# Mutating a minibinder against MoaE

The target is molybdenum cofactor biosynthesis protein MoaE from a Candidatus Bathyarchaeota archaeon.

Target sequence: MVVKMFKVQREDIDIQKSLELVRTPDSGGIVTFLGTVRDNAKGRRIAKMSIEVYEAMAVRQLEAIRSEALDKYGVNEIVVIHRHGELNVLDNIVFIAVSAGHRHEAFKACMYVIDELKQRVPIWKKETTPEGDFWVEGEKHE

Starting binder: QDEDEDEDEDDALNKNFNKKLRKLALELLKEHGMSPESVIRELRKSGFSEEFLRAFRKVMAKQ

Here is the predicted structure of the unmutated complex.
Amino acid sequence: MVVKMFKVQREDIDIQKSLELVRTPDSGGIVTFLGTVRDNAKGRRIAKMSIEVYEAMAVRQLEAIRSEALDKYGVNEIVVIHRHGELNVLDNIVFIAVSAGHRHEAFKACMYVIDELKQRVPIWKKETTPEGDFWVEGEKHE
Amino acid sequence: QDEDEDEDEDDALNKNFNKKLRKLALELLKEHGMSPESVIRELRKSGFSEEFLRAFRKVMAKQ
């Protein structure tokens, strides 16, 4: 089977298997980011999250972001997997792993990937609360 | 920092939310040559909610 280093999926993320995708003999470190569903945001209790995505464009954007980070930071490998569909509190939303010879580049690349993902990838998150449903955009630096 | 946290946060989220919608609309309408009705059908088939589709329709009307 062809193993994808960037994808969008409904299924839970196999973190251990995904982590192994970036293990290389010339890497001295692996940096990861795991985004999860919280039970609160902006003073509201969150019961569920619904994630809507346009898969074709999302996959292209993930591929581009991954390629940019590899090139810009000189890291060895990057995997990025984002979920969509219906999620519960504590469920994994997104997993990123970066392997590199040195930790500084791995941290920078990981931050680049998550920041660019939130800005560019056609993924929209809706939080269900007792007060109603609210759309969330990812966190953004201004 | 935010001066009015709720209002400023909503504005920032709306800007990025709409920016991504505009990018998708531009892609589908102009680069792929789809009609607005075809885009709505495609997105509904892909699992987007009717609430989302209403917002998307407004964005397409401006393109």

All structures and binding effects here are computed rather than measured, and may be mistaken.

## 1. Glu7Met

Is Glu7Met, in a binder loop, favourable or unfavourable for binding?

Result: Neither; it is predicted to be neutral. The binder cannot be placed reliably on the target with either side chain. The starting design remains the reference, the best design so far, on which each variant is built.

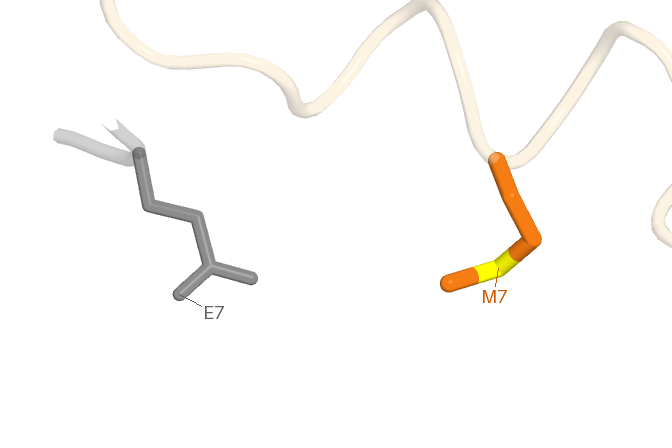
Glu7Met, with the old binder overlaid on the new pose, the old side chain gray and the new orange; target residues, blue in other close-ups, are too distant to appear. Here and below, any dashes link polar atoms that lie close in one sampled model; the text follows the consensus of the predictions, so the two can differ.

## 2. Lys20Asn, Leu24Trp and Phe48Tyr

Should Lys20Asn and Leu24Trp in helix 1, with Phe48Tyr in a loop, be considered a gain-of-binding variant?

Result: No, it loses predicted binding. Neither design settles into a trustworthy position, so contacts cannot explain the loss. The reference stays.

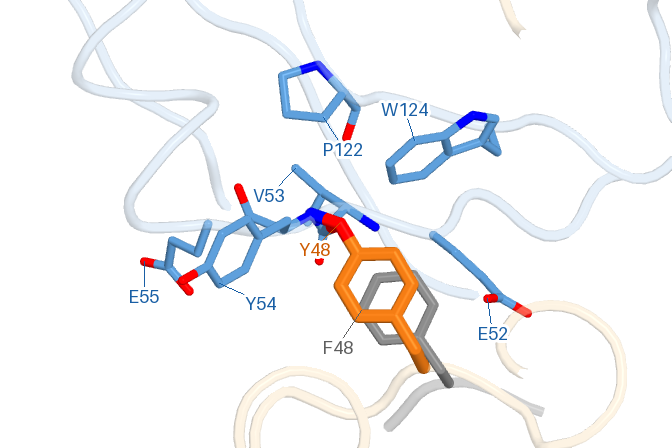
Phe48Tyr near target Glu52, Val53, Tyr54 and Trp124.

## 3. Leu24Trp and Phe52Ile

If Leu24Trp is paired instead with Phe52Ile in helix 3, does the binder lose grip?

Result: No, its modelled grip tightens, and a credible pose appears. Binder Trp24 lies against target Met57, Gln61, Pro122 and Trp124 and hydrogen-bonds to the backbone of Arg120. Binder Ile52 meets target Trp124 and Trp135. Covering these largely nonpolar surfaces plausibly helps, though neither mutation can be credited alone. This variant becomes the reference.

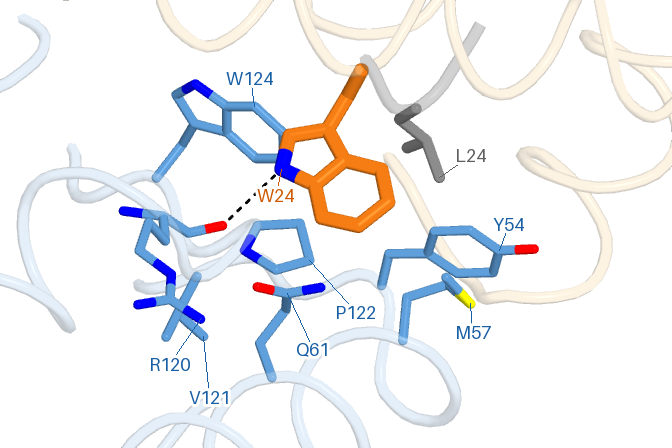
Leu24Trp among target Met57, Gln61, Arg120, Pro122 and Trp124.

## 4. Leu43Val and Glu51Asp

With Leu43Val in helix 2 and Glu51Asp in helix 3, would the binder hold on more firmly?

Result: No, less firmly by prediction, and its placement becomes uncertain. In the reference, binder Leu43 touches target Tyr54, while binder Glu51 forms a salt bridge with target Lys126 and both hydrogen-bonds to and rests against Trp135. The replacements keep similar chemistry but are shorter, so they may fail to reach. Neither is kept.

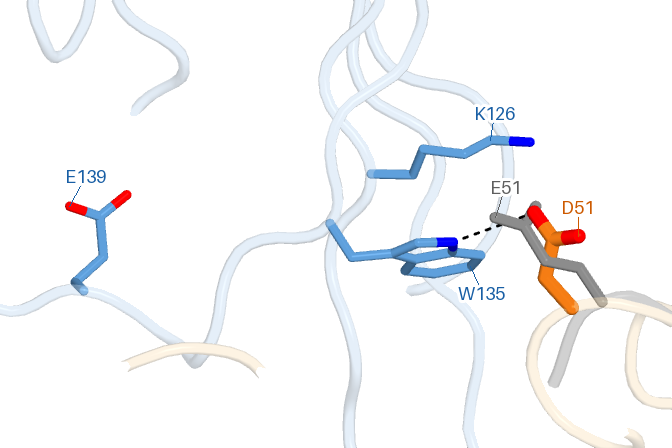
Glu51Asp beside target Lys126, Trp135 and Glu139.

## 5. Glu51Ile

Is Glu51Ile on its own favourable or unfavourable?

Result: Unfavourable for predicted binding. Isoleucine cannot make the salt bridge to target Lys126 or the hydrogen bond to Trp135, which it only grazes. This isolated change suggests that the site wants glutamate's carboxylate, and binder Glu51 stays.

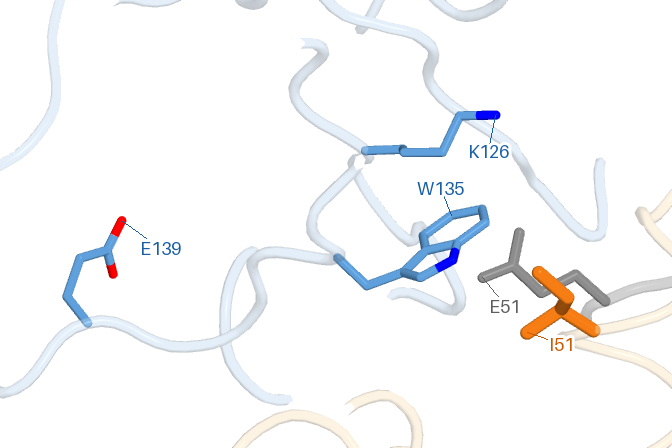
Glu51Ile beside target Lys126, Trp135 and Glu139.

## 6. Asp10Glu, Leu21Arg and Glu51Leu

Do Asp10Glu and Leu21Arg in helix 1, with Glu51Leu, make a gain-of-binding variant?

Result: No, computed binding falls sharply and no dependable pose remains. Binder Asp10 has no stable contact to lose, but Leu21 lies against target Trp124, where a charged arginine may fit poorly. Leucine also cannot reproduce the polar bonds of binder Glu51. The costs cannot be separated, and the reference stands.

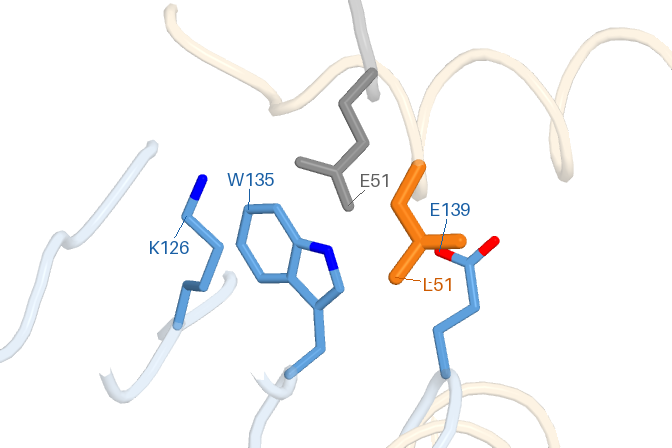
Glu51Leu, with the variant overlaid on the earlier pose, near target Lys126, Trp135 and Glu139.

## 7. Trp24Thr

If Trp24Thr is made in helix 1, does the binder lose grip?

Result: No, its predicted grip tightens. Of tryptophan's broad contacts, threonine retains only target Met57, and binder Lys20 loses its hydrogen bond to the target's Lys118 backbone. However, the backbone of binder Phe17 now hydrogen-bonds to target Trp124, and binder Glu27 reaches target Met57. The smaller residue may let the whole helix seat better, so a side chain with many contacts can still be worth replacing. Thr24 is carried forward.

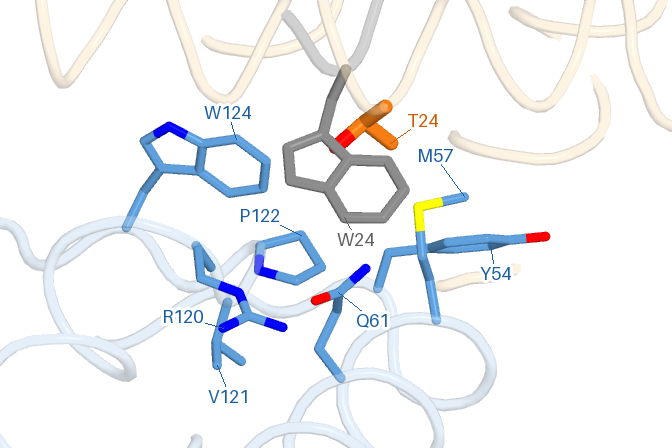
Trp24Thr among target Met57, Gln61, Pro122 and Trp124.

## 8. Asn16Tyr

Would Asn16Tyr in helix 1 make the binder hold on more firmly?

Result: No, it is expected to hold about as firmly as before. A hydrogen bond to the target's Lys118 backbone gives way to packing against Gln119, perhaps an even trade. The reference keeps Asn16.

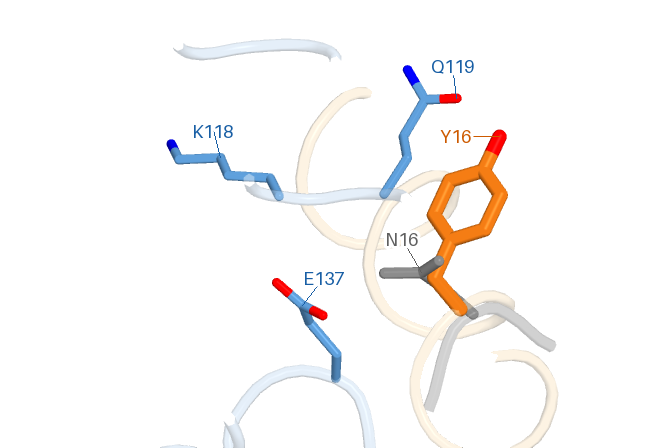
Asn16Tyr near target Lys118, Gln119 and Glu137.

## 9. Leu13Arg, Asn16Phe and Thr24Lys

Are Leu13Arg, Asn16Phe and Thr24Lys, all in helix 1, favourable or unfavourable together?

Result: Strongly unfavourable in the prediction, leaving the pose unresolved. The original residues touch target Glu137, Lys118 and Met57, respectively. An aromatic residue at binder position 16 is tolerated in variant 8, so a lysine charge beside nonpolar target Met57 is a likelier suspect, though untested alone. All are discarded.

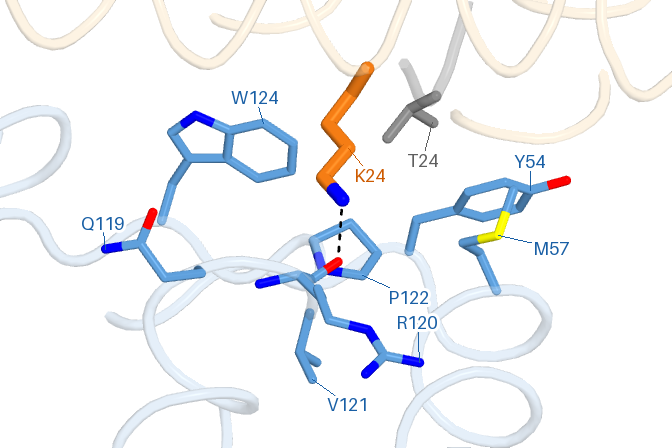
Thr24Lys among target Tyr54, Met57, Pro122 and Trp124.

## 10. Asp4Ala, Asp10Leu and Glu27Ala

Should Asp4Ala in a loop, with Asp10Leu and Glu27Ala in helix 1, count as a gain of binding?

Result: No, the computed effect is neutral. Binder position 4 stays unengaged, and position 10 loses only a faint touch on target Lys42. Binder Ala27 still meets target Met57 but gives up the salt bridge to Arg60, which may therefore matter little. The reference is unchanged.

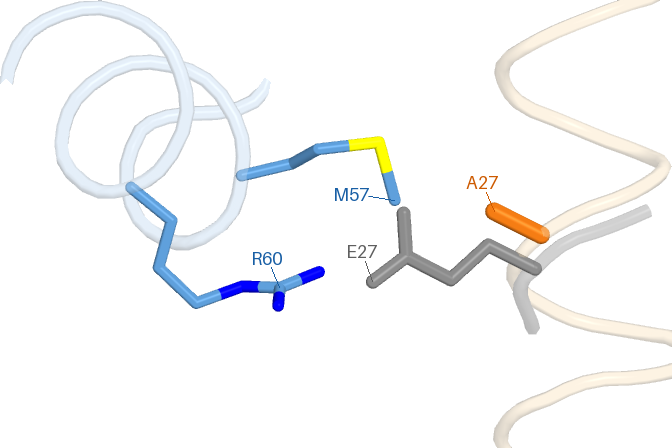
Glu27Ala beside target Met57 and Arg60.

## 11. Lys23Arg and Ile52Leu

If Lys23Arg in helix 1 accompanies Ile52Leu in helix 3, does the grip loosen?

Result: No, it is predicted to tighten. Unlike lysine, binder Arg23 hydrogen-bonds to the target's Gln119 backbone. Binder Leu52 keeps target Trp124 and Trp135 and adds the target's Glu52. Elsewhere, binder Asn16 and Thr24 gain contact with target Gly138 and Trp124, respectively, and binder Glu31 forms a salt bridge with target Arg60. Arginine's reach, leucine's different branching or both may improve the fit. Both enter the reference.

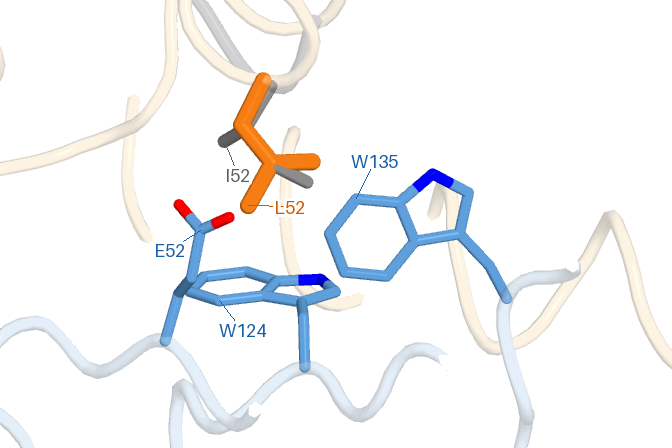
Ile52Leu against target Glu52, Trp124 and Trp135.

## 12. Glu7Met, Asp11Asn and Phe48Leu

With Glu7Met and Phe48Leu in loops and Asp11Asn in helix 1, would the binder hold on more firmly?

Result: Yes, more firmly as modelled. Binder positions 7 and 11 make no lasting contact before or after. Binder Phe48 touches target Glu52, Val53, Tyr54 and Trp124, whereas leucine keeps only Val53. The contacts do not explain the gain, although less crowding or less negative charge might. This is the new reference.

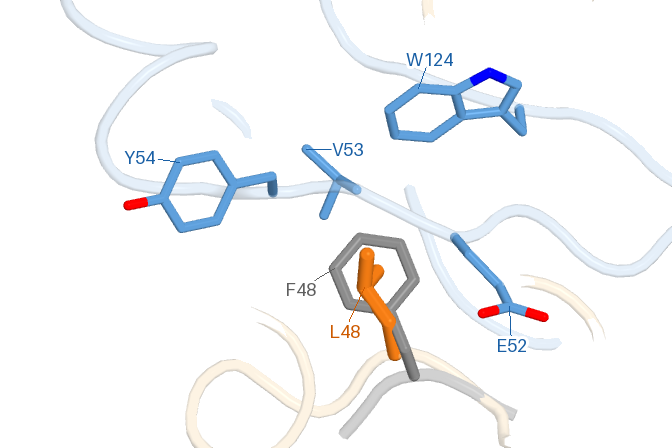
Phe48Leu near target Glu52, Val53, Tyr54 and Trp124.

## 13. Leu13Lys, Glu42Ser and Leu43Phe

Is Leu13Lys in helix 1, combined with Glu42Ser and Leu43Phe in helix 2, favourable or unfavourable?

Result: Unfavourable for computed binding. Both helix 2 positions keep their interactions with target Tyr54, while binder position 13 loses light contact with target Lys42, Glu137 and Gly138. Binder Lys20 leaves target Gln119 and replaces binder Asn16 in bonding to the target's Lys118 backbone. Helix 1 may shift, but no single cause is clear. The reference stays.

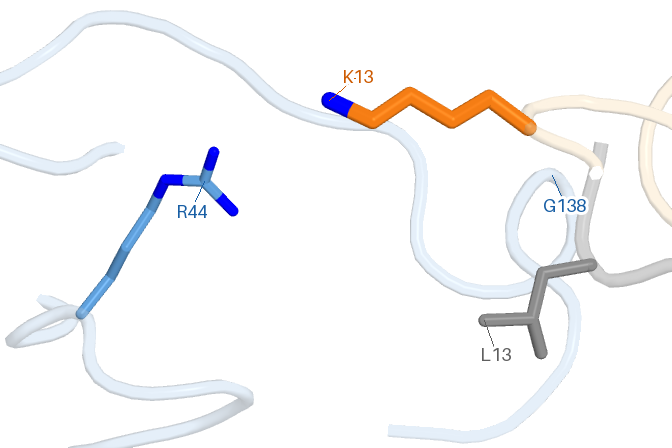
Leu13Lys, with the old binder overlaid on the new pose, near target Arg44 and Gly138.

## 14. Phe17Leu, Glu42Asp and Leu48Phe

Does Phe17Leu in helix 1, with Glu42Asp and the reversal Leu48Phe, give a gain of binding?

Result: No, a large loss is predicted. Binder Leu17 keeps target Trp124 and Trp135 but loses Glu137. Binder Asp42 still bonds to target Tyr54, and binder Phe48 regains target Tyr54 and Trp124. Meanwhile, binder Asn16 loses its bond to target Lys118, and binder Lys20 its packing on target Gln119. Removing one ring and restoring another may unseat helix 1. None is kept.

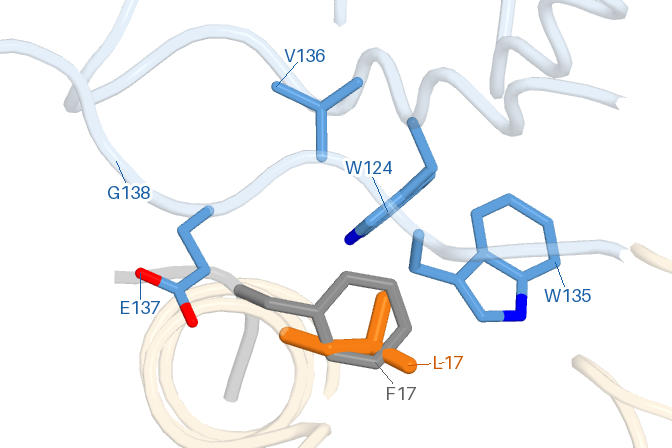
Phe17Leu beside target Trp124, Trp135 and Glu137.

## 15. Leu13Phe, Asn14Tyr and Leu52Arg

If Leu13Phe and Asn14Tyr in helix 1 join Leu52Arg in helix 3, does the binder lose grip?

Result: Yes, its modelled grip loosens greatly. Neither new ring engages the target steadily. Binder Arg52 keeps leucine's neighbours, but binder Phe17 and Lys20 both lose their packing on target Trp124, and binder Asn16 loses its hydrogen bond. A long, charged side chain probably disturbs the cluster around that tryptophan, though it is not tested alone. The reference stands.

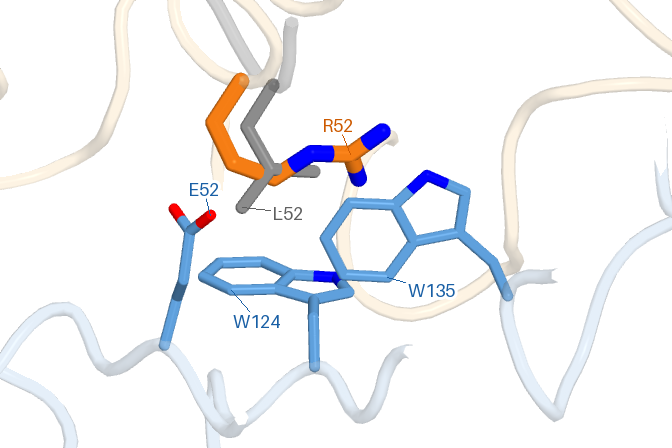
Leu52Arg against target Glu52, Trp124 and Trp135.

## 16. Asn16Glu, Glu51Ser and Phe56Gln

Would Asn16Glu in helix 1, with Glu51Ser and Phe56Gln in helix 3, give a firmer hold?

Result: No, the expected hold is weaker. Binder Glu16 touches target Glu137 and Gly138 but cannot donate asparagine's hydrogen bond to Lys118. Binder Ser51 loses the polar bonds to target Lys126 and Trp135, and binder Gln56 no longer reaches target Trp124. Binder Lys20 again swaps target Gln119 for Lys118, and binder Leu28 leaves target Met57. Any of these losses could contribute, and the variant is dropped.

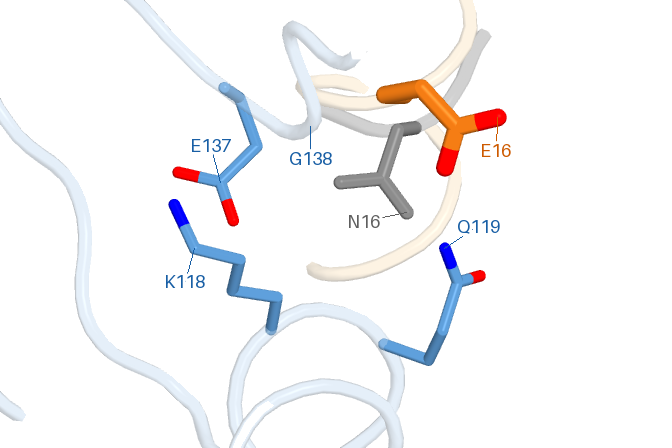
Asn16Glu near target Lys118, Gln119, Glu137 and Gly138.

## What the predictions favour

The best design is variant 12, predicted to bind far better than the start and with a confidently modelled interface. It carries Glu7Met, Asp11Asn, Lys23Arg, Leu24Thr, Phe48Leu and Phe52Leu.

Final binder: QDEDEDMDEDNALNKNFNKKLRRTALELLKEHGMSPESVIRELRKSGLSEELLRAFRKVMAKQ

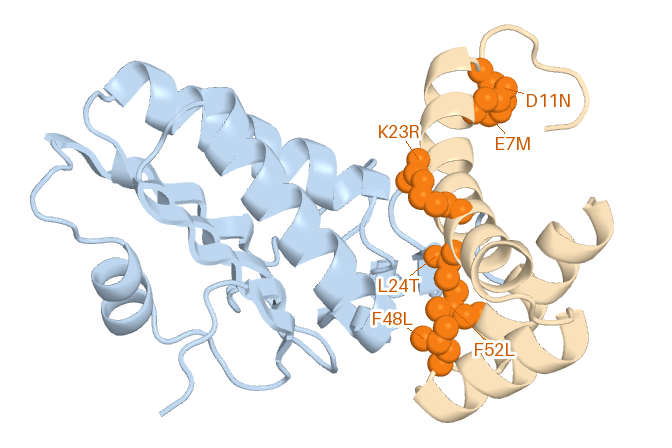
The final complex, with the target pale blue, the binder pale orange and side chains that differ from the start as orange spheres.

The predictions favour a largely nonpolar cover for target Trp124 and Trp135, supplied by binder Phe17, Leu21, Leu52 and Phe56. Beside it, binder Thr24, Leu28, Leu43 and Leu48 cover the target's Val53, Tyr54 and Met57 patch. Small threonine does better than tryptophan at binder position 24, while the leucines at 48 and 52 are supported only in combination with other mutations.

Among polar residues, the clearest preference is for binder Glu51, reaching target Lys126 and Trp135. Binder Asn16, Lys20 and Arg23 donate hydrogen bonds to the target backbone, and binder Glu42 and Ser49 bond to target Tyr54 and Glu52, respectively. The Asn16 bond and the binder's Glu27 salt bridge appear replaceable.

The predictions argue against tryptophan at binder position 24 and against replacing Glu51. Less certainly, since these mutations come only in groups, they also disfavour shrinking Phe17, making position 56 polar, and placing positive charges at 21, 24 or 52.